# Varying a minibinder against shikimate kinase

The starting design was a 78-residue minibinder for which modelling found no convincing way to sit on its target, shikimate kinase. Every structure and effect described here is a computed prediction, untested by experiment.

Target sequence: MKKLIVLSSACGVGKSTIKEELNKKKLLENYACIDTDEVGINWWDYAGTENEAKFSDDCIAEAVRMSGEKNLLFVTCMNPYDFYGKVHIPSEIASTFFIGMTCSDDEIKRRLKARPAERMCGSDEFITGQIQYNNWFKENAGKFQFYIDNTYLTIDETVEEIARFARRI

Starting binder sequence: MSELLKFDAKYMSSEELMGYYFALIFWLKNEGEVSKDNDDDKEYIVYSLKADVDGQKWLVRLKEDEDGDYPPMEFEPL

Predicted starting complex, target first:
């Protein structure tokens, strides 16, 4: 039976870059590293429908299916509170672990404003929301089996910390 | 709370939409209108705000129980 690691953060913290580097360096060879964008499930297909409450469940189930026989590192903005008795974890997952990742408010603002303008991540409303969500991670670091503030870490340093955690569990 | 949040969600990636969804939880708790509701011997704190997503206006609500747990956010078209 396989392991699930959920790497969770607000938008603009660097999750996709970390996932890409983990795959490129093959630092987690026994893990499929899958992010929310690869799942292909869109929130607006759920909003206002009878399936709205299943959004997180469907995202996790699809990521688990995509991982096949490997363990899963799921990289997502998903709220860890959704796993506290609310999200149905597929039965082939024997154990689930949470990594929380944050950075400074200035870094979130800078990184979100650097995204292509058509993604609409540069608005003050979106950025403020992500800063507030990122602060929730900082205030709740103790809820995670592993916590990373990546403000002053390189990408290489961050992926090495994640790989070290994954080898120890 | 009187400000209308505006997002152009049709161009957002799945990751950005999930980030927006969960950021709304904390935006609602910090900036939303607050009320109380009672249902089946449970007391809920209800947070609400108005949002414009791709030109569709919504009343967004989060109901939080006494333990700090909540069902999914509710989106009611306006």
């Amino acid at each position: 039976m396989k392991k699930l690691i959920v790497l969770s953060s607000a938008c603009g913290v660097g999750k996709s870059t970390i996932k890409e580097e983990l795959n490129k360096k093959k630092l987690l060879e026994n893990y499929a590293c899958i992010d929310t964008d690869e799942v292909g499930i869109n929130w607006w297909d759920y909003a206002g429908t009878e399936n709205e409450a299943k959004f997180s469940d469907d995202c996790i189930a699809e990521a688990v299916r995509m991982s096949g026989e490997k363990n899963l590192l799921f990289v997502t903005c998903m709220n860890p509170y959704d796993f506290y008795g609310k999200v149905h974890i597929p039965s082939e997952i024997a154990s689930t672990f949470f990594i929380g990742m944050t950075c400074s408010d200035d870094e979130i603002k800078r990184r979100l404003k650097a995204r292509p303008a058509e993604r609409m991540c540069g608005s003050d409303e979106f950025i403020t929301g992500q800063i507030q969500y990122n602060n929730w991670f900082k205030e709740n670091a103790g809820k995670f089996q592993f916590y990373i503030d990546n403000t002053y870490l390189t990408i290489d340093e961050t992926v090495e910390e994640i790989a070290r955690f994954a080898r120890r569990i | 709370m009187s400000e209308l949040l505006k997002f152009d969600a049709k161009y957002m990636s799945s990751e950005e939409l999930m980030g927006y969804y969960f950021a709304l939880i904390f935006w609602l708790k910090n900036e939303g209108e607050v009320s109380k509701d009672n249902d089946d011997d449970k007391e809920y704190i209800v947070y609400s705000l108005k949002a414009d997503v791709d030109g569709q206006k919504w009343l967004v609500r989060l109901k939080e129980d006494e333990d700090g747990d909540y069902p999914p956010m509710e989106f009611e078209p306006l």

Each round made one substitution in the binder and compared the variant with the running best, which was initially the starting design.

## Round 1: F22L

F22L, in the binder's second helix, left predicted affinity about the same. Leucine kept the position hydrophobic while removing the aromatic ring, but neither version docked reliably, so there were no contacts to compare. The starting design remained the running best.

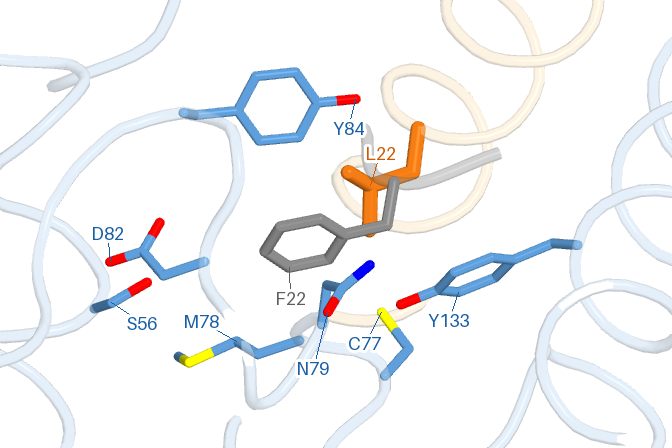
F22L, with the old side chain in gray, the new one in orange, and target residues including M78, Y84 and Y133 in blue. Only one of the repeated predictions is pictured each time, with dashes for its possible hydrogen bonds; the text follows the consensus of the predictions, so the two can differ.

## Round 2: F22M

With F22M, predicted affinity was essentially unchanged. Methionine offered a slimmer, more flexible hydrophobic side chain, yet the binder still lacked a well-defined position on the target. The substitution was not kept.

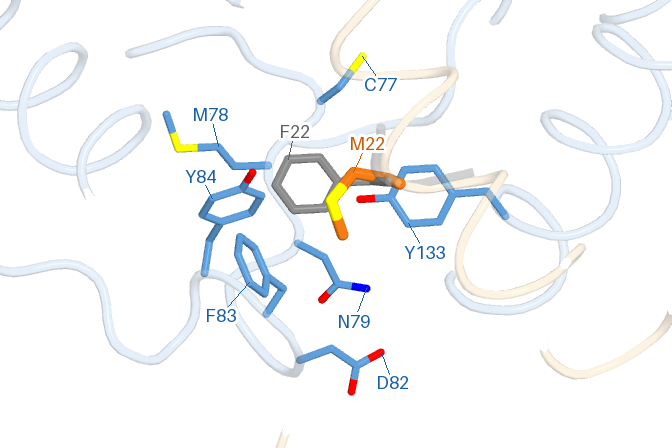
F22M, shown with target residues including M78, F83, Y84 and Y133.

## Round 3: A23G

A23G, also in the second helix, was expected to enhance affinity greatly and became the running best. The binder now had a credible pose, with G23 just brushing target G129, Q130 and Y133. Glycine usually costs a helix some stability, but lacking a side chain, it lets two helices approach very closely. Even alanine's methyl group had probably been in the way.

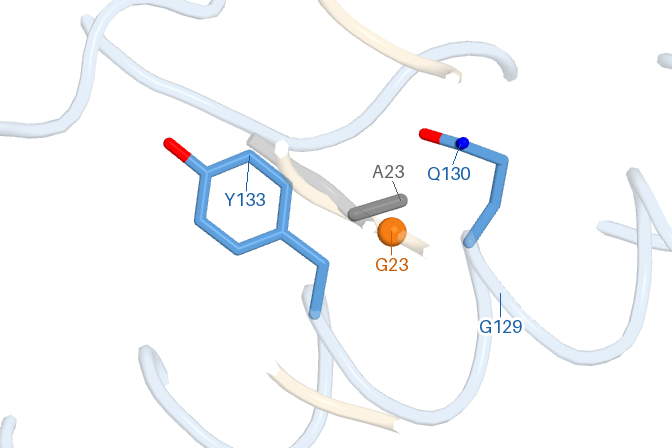
A23G beside target G129, Q130 and Y133.

## Round 4: S13Y

Predicted affinity decreased sharply with S13Y, which was discarded. Binder S13, in the loop before the second helix, had formed a hydrogen bond to target D37. With tyrosine, no reliable pose remained. Both side chains carry a hydroxyl, but tyrosine holds it beyond a bulky ring that probably could not fit here.

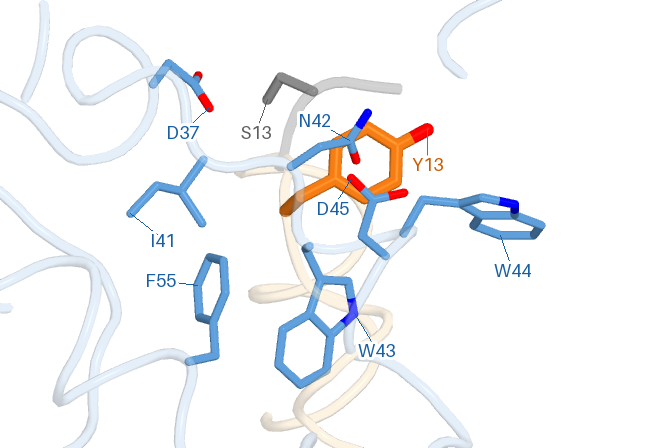
S13Y laid onto the earlier design's pose, with target residues including D37, N42, W43 and W44.

## Round 5: E16I

E16I, early in the second helix, was expected to reduce affinity and was dropped. The glutamate had made salt bridges with target R115 and R119 and rested against C121. Isoleucine touched target F126 instead, while binder M12 lost its contact with that ring. A new hydrogen bond from binder Y20 to the backbone of target M120 apparently could not replace the charge pairing.

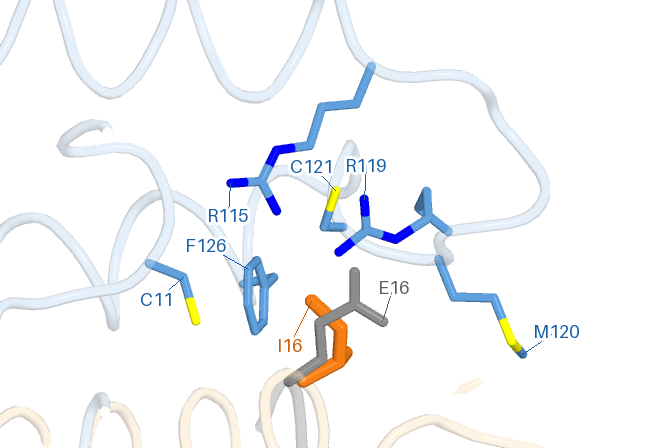
E16I, with target residues including R115, R119, C121 and F126.

## Round 6: E16W

E16W decreased predicted affinity, leaving the running best unchanged. Tryptophan hydrogen-bonded to the target backbone at R119 and M120 and lay against F126, but both salt bridges were gone. Elsewhere, binder E15 gained contacts, while binder Y21 lost its hydrogen bond to target E52. An acid seemed to suit this arginine pair better than a large ring did.

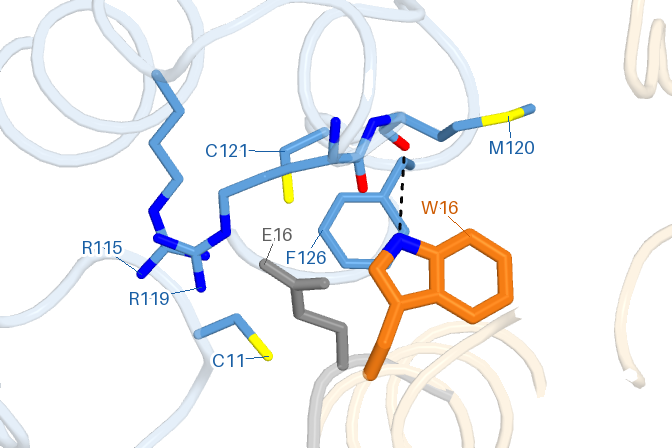
E16W, with target residues including R115, R119, M120 and F126.

## Round 7: W27D

W27D, farther along the second helix, was expected to reduce affinity and was not retained. Tryptophan had spread across target E125, T128 and Q132, whereas aspartate only grazed the latter two. Polar residues have carbon-rich portions that a broad ring can cover, and losing that coverage probably explained the decline.

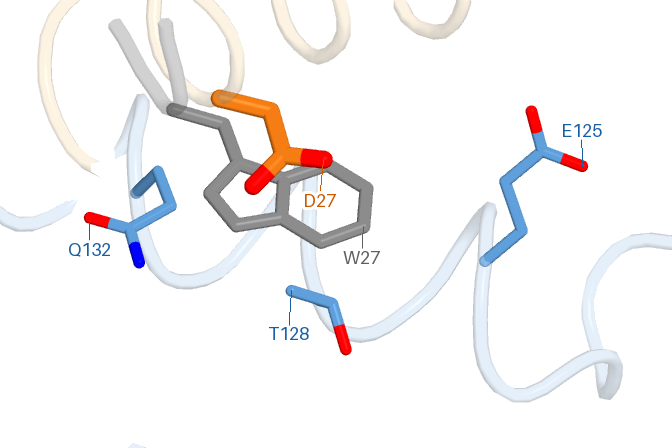
W27D opposite target E125, T128 and Q132.

## Round 8: Y20F

Predicted affinity increased with Y20F, which joined A23G in the running best. Removing the hydroxyl from this second-helix residue ended a hydrogen bond to target E125 but preserved packing against F126. Binder F7 and P72 also gained contacts with target M120 and E52, respectively. The hydrogen bond may have been worth little, since polar groups must give up water to pair.

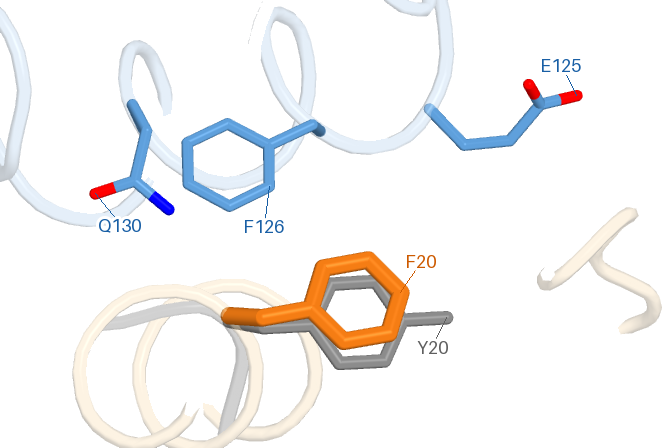
Y20F near target E125, F126 and Q130.

## Round 9: N30H

N30H, late in the second helix, decreased predicted affinity and was set aside. Like asparagine, histidine hydrogen-bonded to target Q132, and it added packing against that residue. The contacts therefore did not explain the loss.

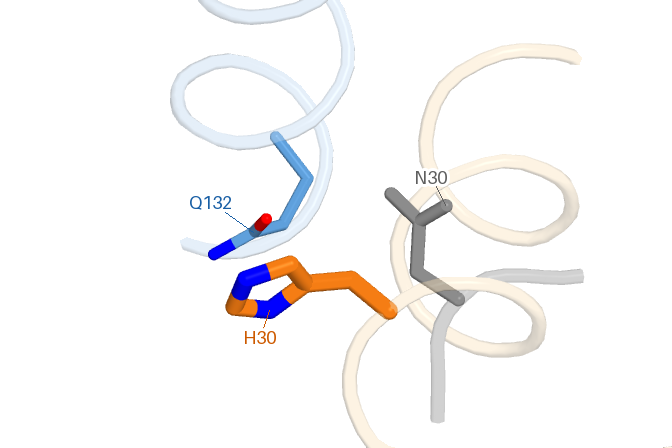
N30H next to target Q132.

## Round 10: W27L

W27L was expected to reduce affinity substantially, so tryptophan stayed. Leucine maintained contact with target E125 and T128 but no longer reached Q132. Together with W27D, this suggested that the breadth of the ring mattered and that hydrophobic character alone was insufficient.

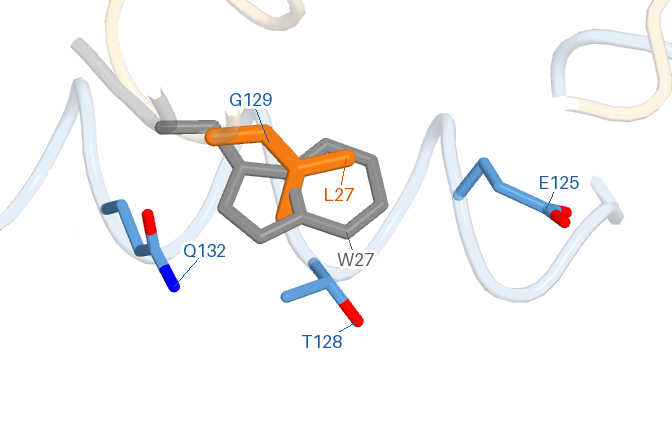
W27L, shown with target E125, T128, G129 and Q132.

## Round 11: G23T

G23T brought a large decrease in predicted affinity and was rejected. Where glycine had made only light contact, threonine pressed against target G129 and hydrogen-bonded to Q130. Some contacts appeared elsewhere, but binder F26 lost target W136, and binder W27 lost target Q132. The branched side chain probably shifted the helix, disturbing its neighbours' fit.

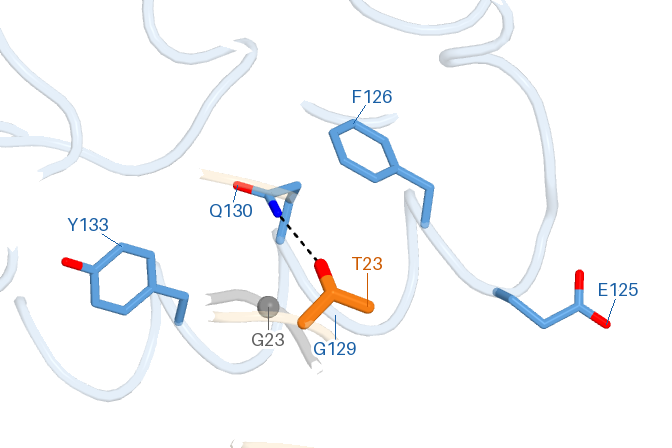
G23T, with target residues including G129, Q130 and Y133.

## Round 12: G23L

With G23L, predicted affinity decreased steeply, and glycine was retained. The close approach to the target helix around G129 gave way to a binder that could not be placed with confidence. Alanine, threonine and leucine had all fared far worse than glycine, consistent with a site too tight for a side chain.

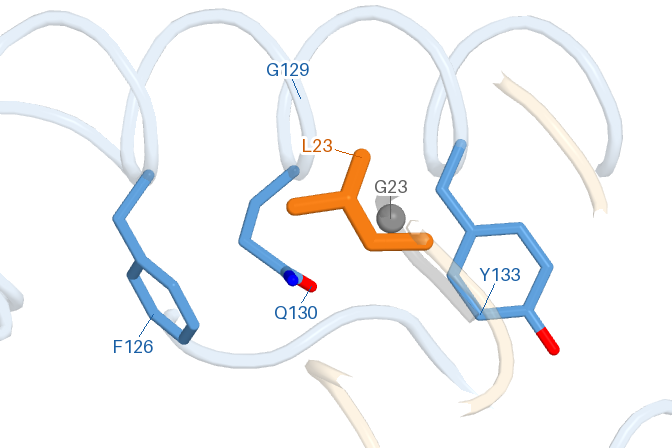
G23L, shown with target F126, G129, Q130 and Y133.

## Round 13: E31H

E31H, toward the end of the second helix, was expected to reduce affinity markedly and was not carried forward. Histidine preserved glutamate's hydrogen bond to target Q132 and also leaned against that residue. Losing the negative charge may have mattered, but the contacts offered no clear cause.

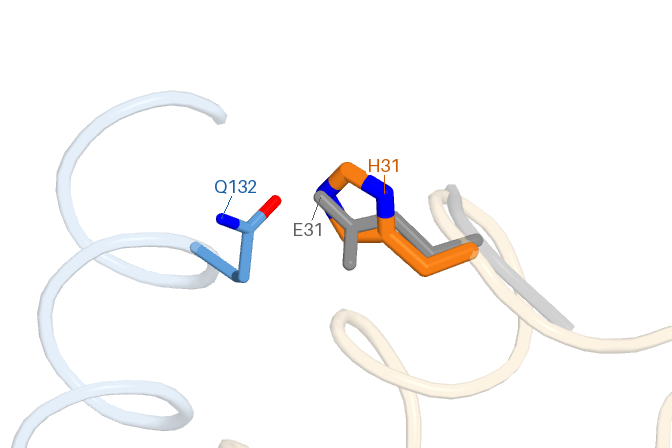
E31H alongside target Q132.

## Round 14: E16R

Predicted affinity decreased with E16R, and the running best stood. Arginine formed a salt bridge with target E118, but it gave up those with R115 and R119 and put a positive charge near R115. Binder Y11 also lost contact with target E118. All three replacements at binder position 16 thus pointed to a preference for negative charge.

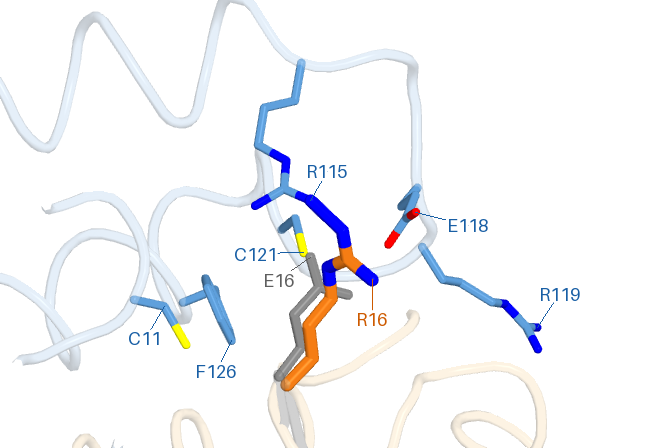
E16R, with target residues including R115, E118 and R119.

## Round 15: F22M

F22M, now made alongside G23 and F20 in the binder, was expected to enhance affinity and entered the running best. Phenylalanine had contacted target M78, N79, Y84 and Y133, of which methionine kept the two tyrosines. Binder S14 and F20 gained packing against target N42 and E125, respectively, although binder E15 lost its salt bridge to target K15 and came near the like-charged D37.

These mixed changes gave no simple explanation, though a flexible chain may have fitted the tyrosines more comfortably. The same substitution had been neutral in round 2, suggesting that its benefit depended on the binder already being seated.

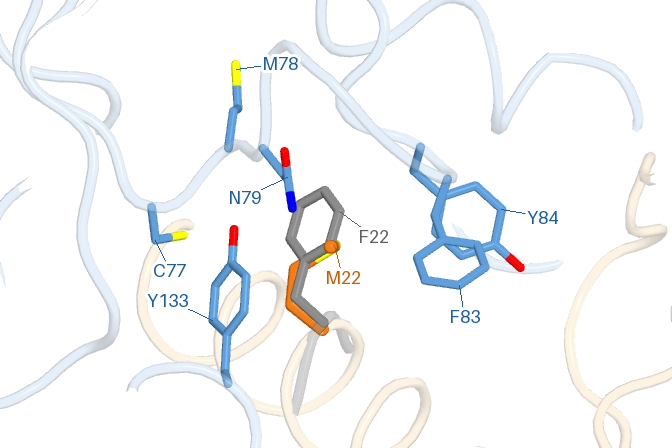
F22M among target residues including M78, N79, Y84 and Y133.

## Round 16: F20I

F20I decreased predicted affinity and was not adopted. Phenylalanine had touched both target E125 and F126, while isoleucine reached only F126. Amid other gains and losses, binder Y11 gave up a backbone hydrogen bond to target M120. With tyrosine also less favorable, the site appeared to prefer a plain aromatic ring.

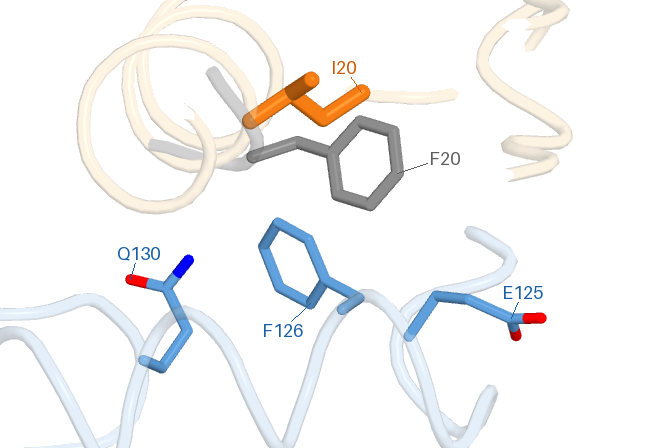
F20I near target E125, F126 and Q130.

## Round 17: D8L

D8L, in the binder's first helix, increased predicted affinity and became the running best. Aspartate had made no consistent contact with the target, whereas leucine settled against target M120. Binder Y11 exchanged its backbone hydrogen bond to M120 for packing, and binder A9 met target W44, although binder F20 and Y21 each lost a contact. Surrounding the target methionine with nonpolar groups plausibly accounted for the gain.

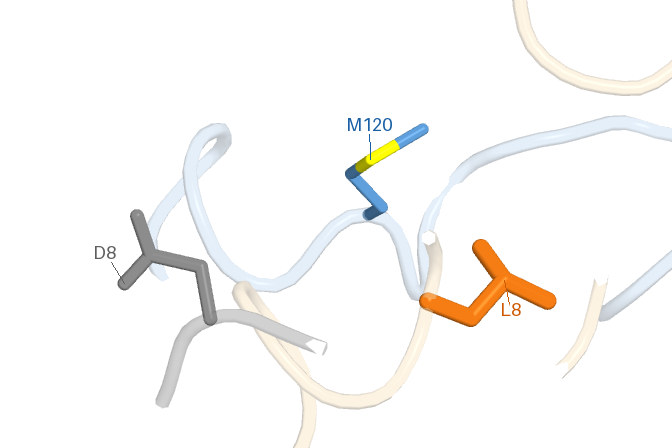
D8L and target M120, with the old binder laid onto the new pose.

## The resulting design and the target's preferences

The best design in the series carried D8L+Y20F+F22M+A23G. Its predicted affinity was far higher than that of the starting design, and its interface was modelled with confidence.

Final binder sequence: MSELLKFLAKYMSSEELMGFYMGLIFWLKNEGEVSKDNDDDKEYIVYSLKADVDGQKWLVRLKEDEDGDYPPMEFEPL

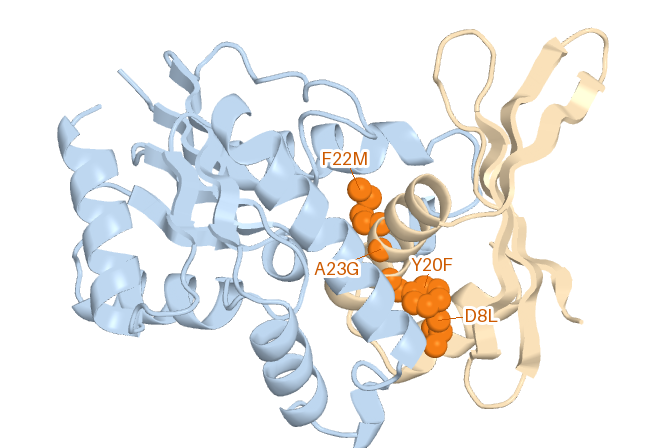
The whole final complex, with the target in pale blue, the binder in pale orange, and side chains that differ from the start as orange spheres.

The binder's second helix carried most of the modelled interface. Its L17, M18 and Y21 gathered around target W43, and its I25 and F26 lay against target F83, although none of these positions was varied.

Along that helix, the predictions favored glutamate at 16 to pair with target R115 and R119, phenylalanine at 20 against target F126, and flexible methionine at 22 among target F83, Y84 and Y133. They strongly favored glycine at 23, where the helices came close, and preferred a broad tryptophan at 27. Outside the helix, they favored leucine at binder position 8 against target M120 and a small serine at 13 beside target D37.

The predictions argued against adding bulk at binder positions 13 or 23, removing the acid at 16, shrinking the ring at 27, or putting histidine in place of binder N30 or E31, both hydrogen-bond partners of target Q132.